A tyrosine on a strand of the target, an antibiotic biosynthesis monooxygenase from Pseudomonas, offered both its ring and its backbone to a 124-residue nanobody. Around it lay a site built mainly from strand and helix.

Target sequence: MTLSPTFTSLASLRARNGRSEELGERLLALVEPARRIEGCISHEVLRAPDDPDLWLLQGCWANQAALEHYCDGTCGQCLADVLQGTLVLEARYFTDHA

Starting nanobody: EVQLVESGGGLVQPGGSLRLSCAASGFTYSPLEYGWFRQAPGQEREFVALIIMGGGYTDYSDSAKGRFTISRDNAKNTVYLQMNSLKPEDTGVYFCAASSVWRPDDPNEADFYWGQGTQVTVSS

Folding the sequences together gives this model.
Amino acid sequence: MTLSPTFTSLASLRARNGRSEELGERLLALVEPARRIEGCISHEVLRAPDDPDLWLLQGCWANQAALEHYCDGTCGQCLADVLQGTLVLEARYFTDHA
Amino acid sequence: EVQLVESGGGLVQPGGSLRLSCAASGFTYSPLEYGWFRQAPGQEREFVALIIMGGGYTDYSDSAKGRFTISRDNAKNTVYLQMNSLKPEDTGVYFCAASSVWRPDDPNEADFYWGQGTQVTVSS
Repeated sequence: MTLSPTFTSLASLRARNGRSEELGERLLALVEPARRIEGCISHEVLRAPDDPDLWLLQGCWANQAALEHYCDGTCGQCLADVLQGTLVLEARYFTDHA
Repeated sequence: EVQLVESGGGLVQPGGSLRLSCAASGFTYSPLEYGWFRQAPGQEREFVALIIMGGGYTDYSDSAKGRFTISRDNAKNTVYLQMNSLKPEDTGVYFCAASSVWRPDDPNEADFYWGQGTQVTVSS
């Protein structure tokens, strides 16, 4: 229970010049669908305070299955769609996997 | 430390098929992207295929489209390249690459970890 590990996802996305507001809107649209995944503890979008083009998409998951459902399911597909569009200059992604 | 190990290369006749594998280990976090690149003698390394996040997005070079399929097995941290209808121009060393970084404008750049490569030779 308290000994069950939590699992983390973090995506860092840098908007292309002039596209930061649109990127933020697209990322915000992912938040509520991700929160509906069974096992989602939290999922949020943050804009870096010192870098208006940098966005963080971070989640905390109760188990590995929830994290995998996020990454491989509809939410992961939506995030992949954002990445392949014209909004993102650079992205980094980190999850707790073995 | 990060390691990528390719296998499955070999000598094949035109029209044949090969399946390349790339086993990934040593990542603290799952890679955002896996890719396959190839290099023929005397040429620059060129993009072949990529896959992002559990297979939600894949992309192929013009020469690979319709003939090659990239896929991944997240549980095994392994990525595959199924190559069908092979042609002599497909000959080269095929490299597996992985990154937690996505840079669509500069996909050949320094944020990739690279495997050692596996030779694919298509010859009659």

All complexes were modelled, and all binding outcomes were predicted from them rather than measured. Numbering is sequential along each chain, not by an antibody scheme.

Initially, the binder's CDR3 paired its backbone with target Ala91 and that tyrosine, Tyr93, while CDR1 lay along the same strand and CDR2 met a helix. Each trial modified the parent sequence, meaning the best design so far, and only improvements were carried forward.

## Trial 1: position 103

Computationally, the binder carrying p.Arg103Val bound less favorably than the parent sequence. The CDR3 arginine had packed against target Glu90 and formed a salt bridge with it, despite the nearby positive charge of target Arg92. Valine gave no reliable pose, but losing the charge pair was a likely cost.

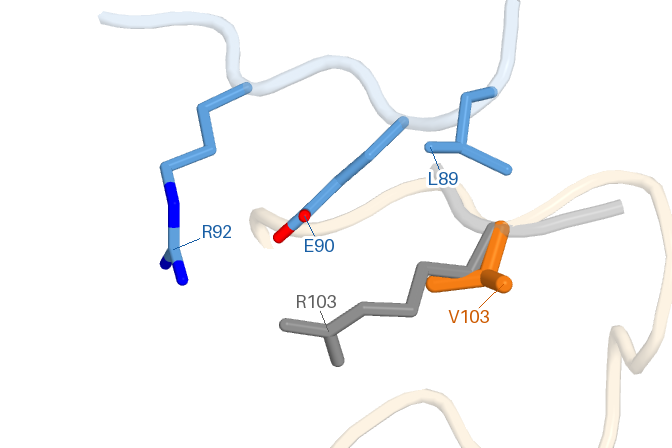
The p.Arg103Val replacement, old side chain gray and new orange, with target Leu89, Glu90 and Arg92 in blue. Throughout, dashed lines are the polar contacts of just the one model drawn; the text goes by what most predictions agree on, which may be fewer bonds.

## Trial 2: position 57

The annotation for p.Tyr57Phe was affinity-neutral, as a prediction. This CDR2 tyrosine had rested against target Gln84. Its hydroxyl appeared dispensable, although the phenylalanine variant could not be placed with confidence.

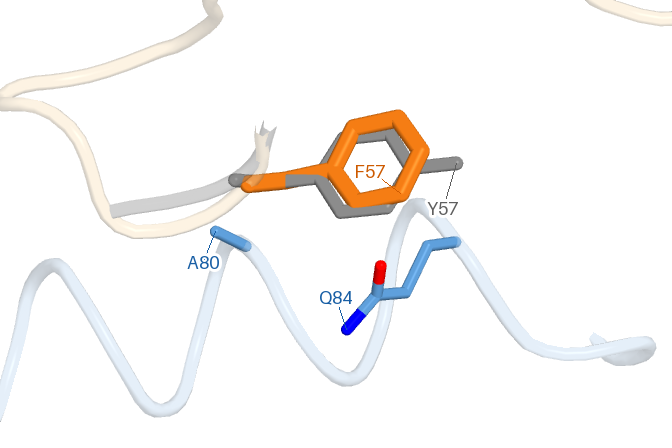
The p.Tyr57Phe replacement beside target Ala80 and Gln84.

## Trial 3: position 30

The p.Ser30Gln variant was predicted to bind about as tightly as the parent sequence. In CDR1, serine had hydrogen-bonded to target Thr95 and His97. Glutamine can also form hydrogen bonds, but an uncertain pose left open whether it did.

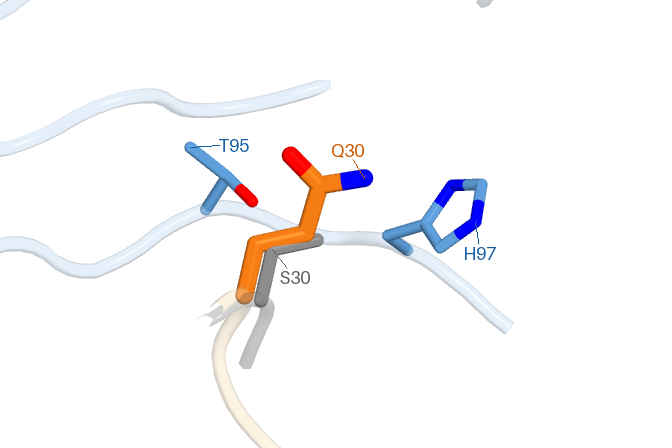
The p.Ser30Gln replacement near target Thr95 and His97.

## Trial 4: positions 29, 54, 101 and 105

Placed together in the parent sequence, p.Tyr29Thr, p.Gly54Tyr, p.Val101Asp and p.Asp105Trp shifted predicted binding unfavorably. Binder Tyr29 had packed against target Phe94, while Gly54 in CDR2 had grazed target Asp72. In CDR3, Val101 had leaned on target Arg92, and Asp105 had formed a salt bridge with target Arg16. Removing that acid may have hurt, but no dependable pose emerged and no replacement could be blamed alone.

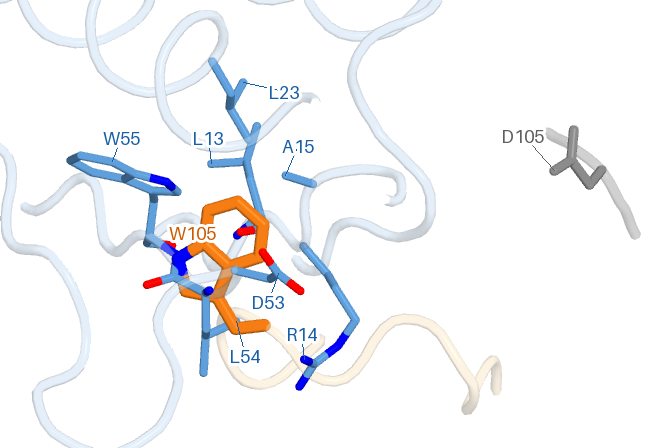
The p.Asp105Trp replacement, laid onto the earlier pose, with target residues including Arg14, Asp53 and Trp55.

## Trial 5: position 53

The takeaway for p.Met53Phe was that predicted binding held steady. The CDR2 methionine had touched target Leu79 and Tyr93, and phenylalanine additionally reached Cys71 and Gly76. However, binder Ser100 lost its backbone hydrogen bond with target Tyr93, possibly cancelling the extra packing.

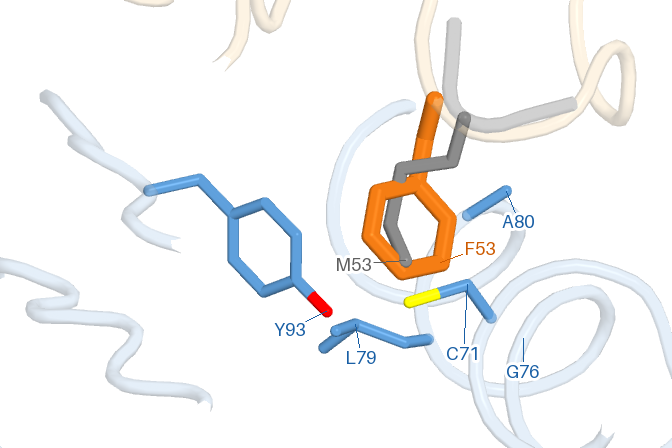
The p.Met53Phe replacement among target Cys71, Gly76, Leu79, Ala80 and Tyr93.

## Trial 6: position 105

The replacement p.Asp105Glu seemed to hurt modelled binding. Glutamate kept the charge that had paired with target Arg16 but added a methylene group. The salt bridge may have depended on aspartate's shorter reach, though no trustworthy pose confirmed this.

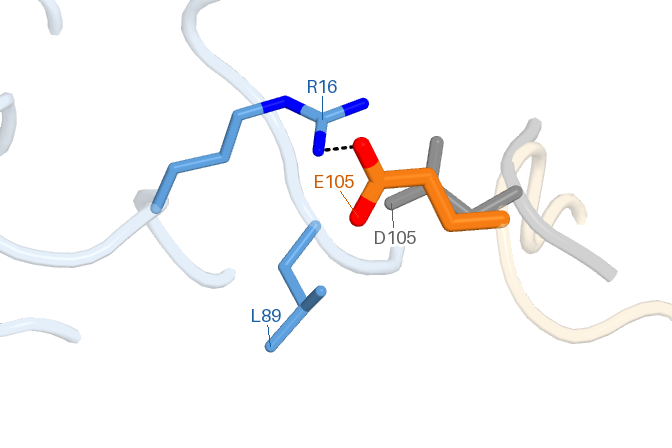
The p.Asp105Glu replacement with target Arg16 and Leu89.

## Trial 7: position 100

Computationally, the binder carrying p.Ser100Leu bound comparably to the parent sequence. This CDR3 serine had bonded to target Tyr93 backbone to backbone. Leucine offers the same backbone groups, which could explain the tolerance, but its placement was unresolved.

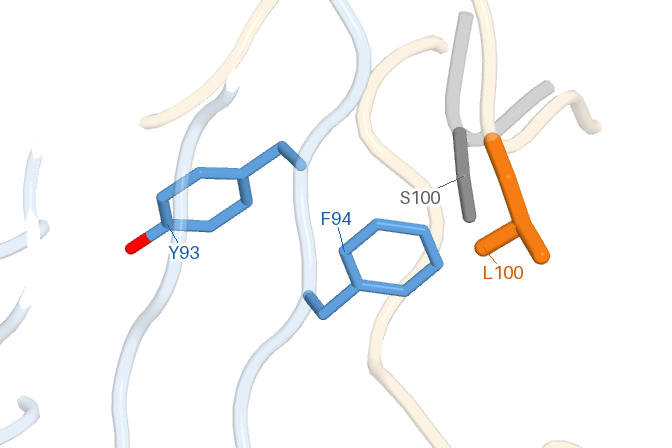
The p.Ser100Leu replacement beside target Tyr93 and Phe94.

## Trial 8: position 103

The prediction for p.Arg103Tyr was annotated as affinity-reducing. Tyrosine is large and has a polar tip, but cannot reproduce arginine's salt bridge with target Glu90. With no settled pose, the missing charge remained an inferred explanation.

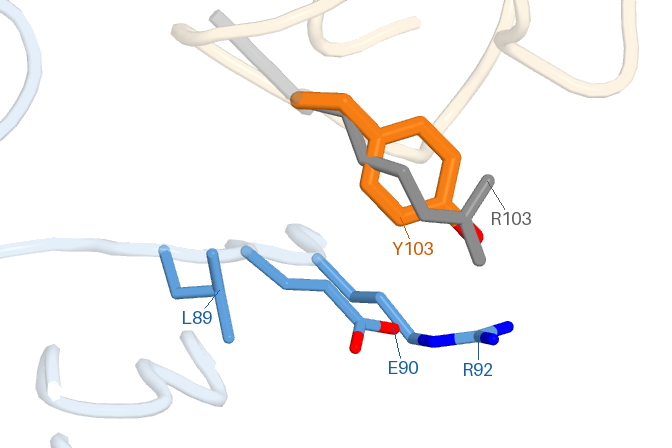
The p.Arg103Tyr replacement near target Leu89, Glu90 and Arg92.

## Trial 9: positions 29, 30, 102 and 103

The variant combining p.Tyr29Phe, p.Ser30Phe, p.Trp102Leu and p.Arg103Leu was predicted to bind less tightly than the parent sequence. Binder Trp102 had packed against target Leu83 and Ala91 and hydrogen-bonded to the Leu83 backbone, a bond leucine's side chain cannot make. Position 29, previously against target Phe94, stayed aromatic, but the hydroxyl serving target Thr95 and His97 and the charge serving Glu90 were gone. The pose was uncertain and the effects inseparable.

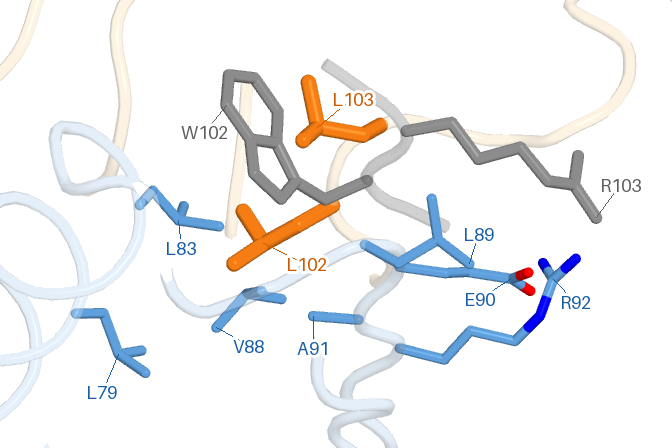
The p.Trp102Leu and p.Arg103Leu replacements with target residues including Leu83, Glu90 and Ala91.

## Trial 10: position 111

In the model, p.Asp111Arg appeared to harm binding. This CDR3 aspartate had made no consistent target contact, and the variant had no reliable pose, so contacts did not explain the result. Reversing the charge might have disturbed the loop.

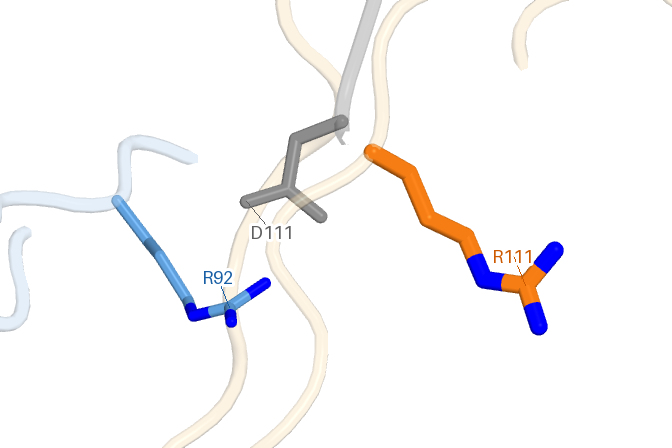
The p.Asp111Arg replacement, laid onto the earlier pose, with target Arg92.

## Trial 11: position 103

The binder carrying p.Arg103Phe was computed to bind less favorably than the parent sequence. Phenylalanine could not be positioned confidently and, like valine and tyrosine, offered no charge to target Glu90. Bulk alone apparently did not substitute for arginine.

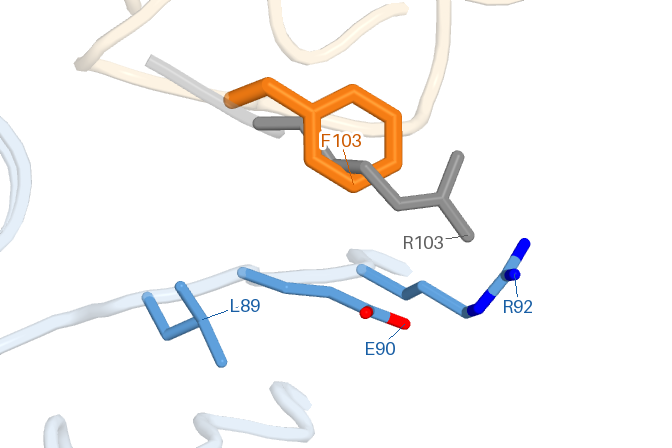
The p.Arg103Phe replacement beside target Leu89, Glu90 and Arg92.

## Trial 12: position 101

The computed annotation for p.Val101Ile was affinity-neutral. Both side chains rested against target Arg92, whose long aliphatic stem can accommodate hydrophobic neighbours. Isoleucine's extra carbon found no new partner.

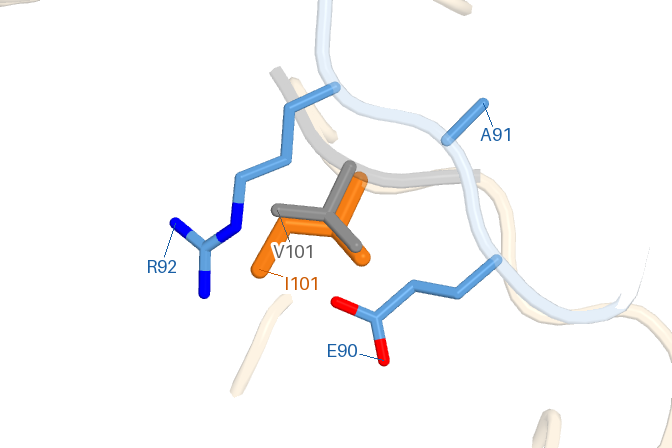
The p.Val101Ile replacement along target Glu90, Ala91 and Arg92.

## Trial 13: position 29

The p.Tyr29Leu variant was predicted to bind more tightly and became the parent sequence. Tyrosine had lain against target Phe94, whereas leucine met Ser9, Leu67 and Tyr93. Binder Ser30 exchanged its hydrogen bond to target Thr95 for one to Asp72, and binder Leu32 gained packing against target Arg92. The smaller side chain may have let CDR1 settle more comfortably.

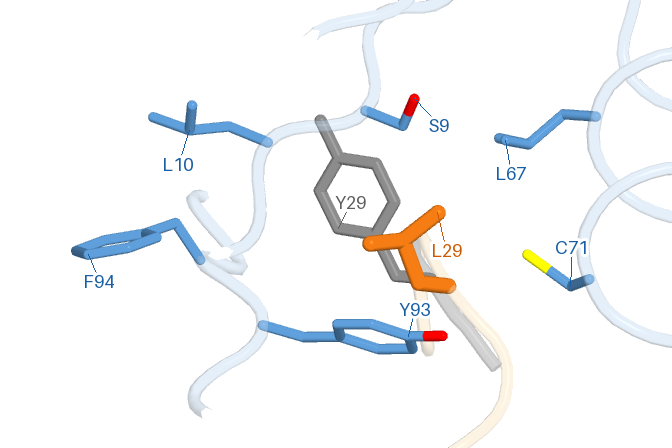
The p.Tyr29Leu replacement, old binder laid onto the new pose, with target residues including Ser9, Leu67, Tyr93 and Phe94.

## Trial 14: positions 52, 57, 101 and 112

The combination of p.Ile52Leu, p.Tyr57Ser, p.Val101Ile and p.Phe112Tyr was predicted to be affinity-enhancing, and all four were carried forward. In CDR2, Leu52 kept the contact with target Ala80 and added Gln84, while Ser57 replaced ring packing with hydrogen bonds to target Gln77 and Gln84. In CDR3, Ile101 still met target Arg92, and position 112 still lacked a steady contact.

Elsewhere, the backbone of binder Gly56 bonded to target Gln77, binder Met53 traded target Ala80 for Cys71, and binder Leu29 left target Ser9. A better match between CDR2 and the helix's polar side chains was plausible, but no replacement was isolated as the cause.

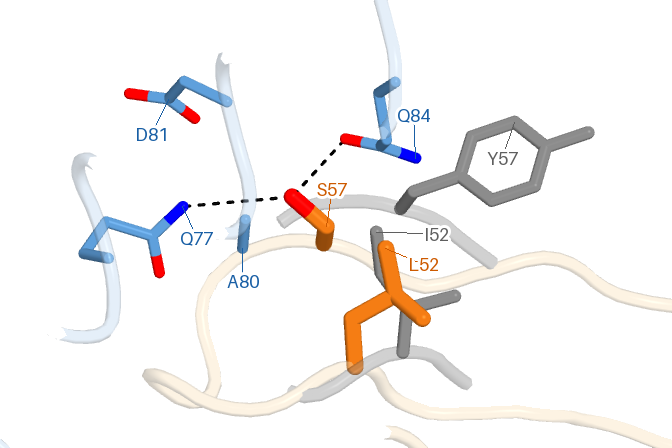
The p.Tyr57Ser and p.Ile52Leu replacements with target Gln77, Ala80, Asp81 and Gln84.

## Trial 15: position 57

The p.Ser57Gly variant bound about as tightly as the parent sequence in the prediction. Glycine gave up serine's hydrogen bonds and only brushed target Ala80 and Gln84, and binder Met53 lost contact with target Leu79. A new hydrogen bond from the backbone of binder Thr58 to target Gln84 may have compensated. Serine stayed.

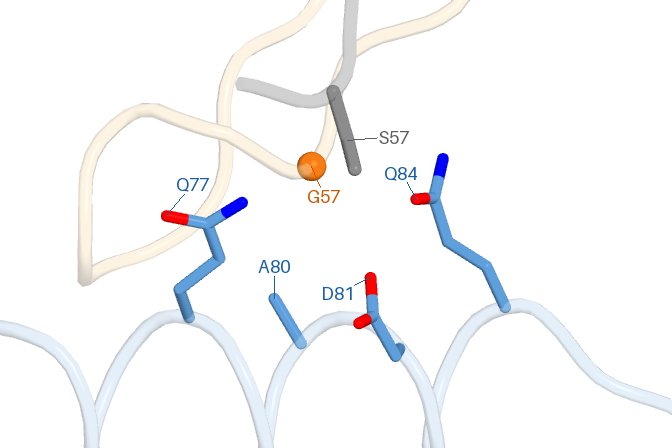
The p.Ser57Gly replacement near target Gln77, Ala80, Asp81 and Gln84.

## Trial 16: position 53

Placed in the parent sequence, p.Met53Ile left predicted binding where it was. Isoleucine retained target Cys71 and Tyr93, lost Gly76 and Leu79, and picked up Ala80. This largely nonpolar patch seemed to accept several hydrophobic shapes, and methionine was kept.

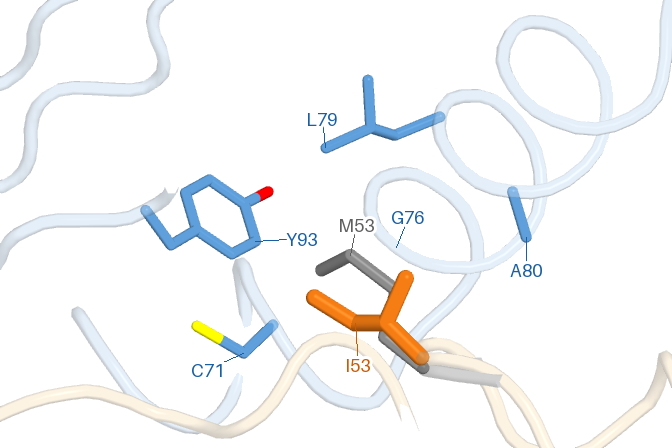
The p.Met53Ile replacement among target Cys71, Gly76, Leu79, Ala80 and Tyr93.

## Trial 17: position 29

The takeaway for p.Leu29Thr was that predicted binding improved, so it entered the parent sequence. Leucine had by then been touching target Leu67, Tyr93 and Thr95, while threonine met Phe94. Binder Leu32 gained target Leu83, and binder Ser100 added a hydrogen bond to the target Tyr93 backbone. The benefit may have come from these neighbouring adjustments. Threonine had also appeared in trial 4, showing that an unfavorable combination can contain a residue useful in another setting.

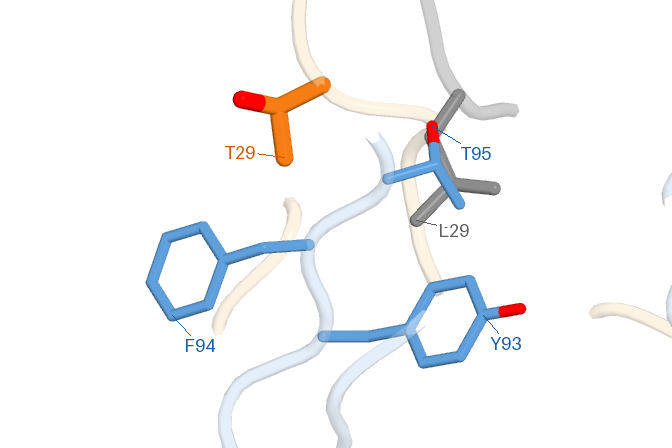
The p.Leu29Thr replacement, old binder laid onto the new pose, with target Tyr93, Phe94 and Thr95.

## Trial 18: position 102

The replacement p.Trp102Tyr seemed to help modelled binding and was carried forward. Tyrosine preserved the packing against target Leu83 and backbone pairing with Ala91, but lost the hydrogen bond to the Leu83 backbone. In CDR1, the Thr28 backbone gained a hydrogen bond to target Gln64, Thr29 reached target Thr95, and Ser30 bonded to target Asp72. The smaller ring perhaps allowed a seating that outweighed the local loss.

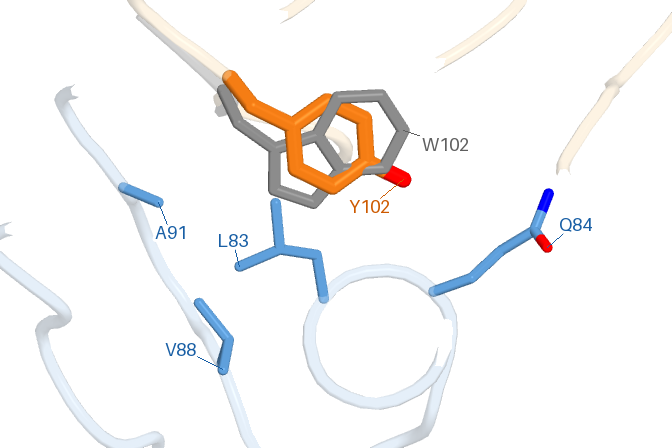
The p.Trp102Tyr replacement with target Leu83, Gln84, Val88 and Ala91.

## Trial 19: position 53

Computationally, the binder carrying p.Met53Trp bound far less favorably than the parent sequence. Methionine had fitted against target Cys71, Gly76 and Tyr93, whereas tryptophan yielded no credible pose. Since phenylalanine and isoleucine had been tolerated, the larger indole probably exceeded the available space.

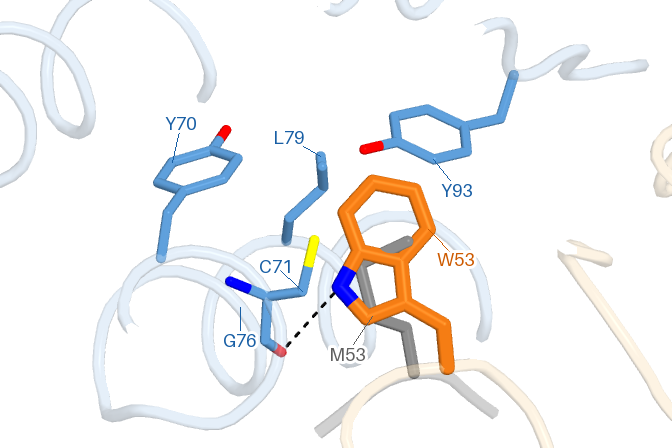
The p.Met53Trp replacement among target Tyr70, Cys71, Gly76, Leu79 and Tyr93.

## The resulting design

The best design came from trial 18 and carried p.Tyr29Thr, p.Ile52Leu, p.Tyr57Ser, p.Val101Ile, p.Trp102Tyr and p.Phe112Tyr. Its predicted binding was far better than the starting nanobody's, with moderate confidence in the interface.

Final sequence: EVQLVESGGGLVQPGGSLRLSCAASGFTTSPLEYGWFRQAPGQEREFVALILMGGGSTDYSDSAKGRFTISRDNAKNTVYLQMNSLKPEDTGVYFCAASSIYRPDDPNEADYYWGQGTQVTVSS

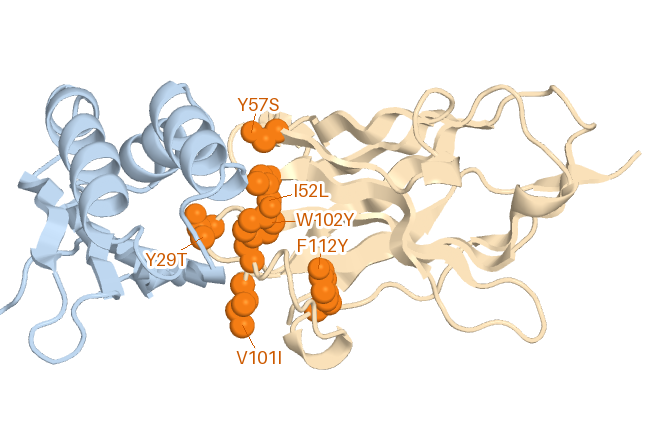
The final complex, target pale blue and binder pale orange, with side chains that differ from the start as orange spheres.

## What the predictions favored

Along the target strand, the predictions favored backbone pairing from binder positions 100 and 102 to target Tyr93 and Ala91. Tyrosine was preferred to tryptophan at 102, against target Leu83, while serine or leucine served at 100 and valine or isoleucine at 101. Binder Arg103 and Asp105 supplied the charges matching target Glu90 and Arg16.

In CDR1, they favored small threonine at 29, alongside a hydrogen-bonding Ser30 and a hydrophobic Leu32. In CDR2, they favored a moderately sized hydrophobic residue at 53 against target Cys71 and Tyr93 and, as part of a combination, leucine at 52 with a small residue at 57 facing the helix.

The changes to avoid were tryptophan at binder position 53, uncharged replacements for Arg103, lengthening Asp105 even to glutamate, and reversing the charge at 111.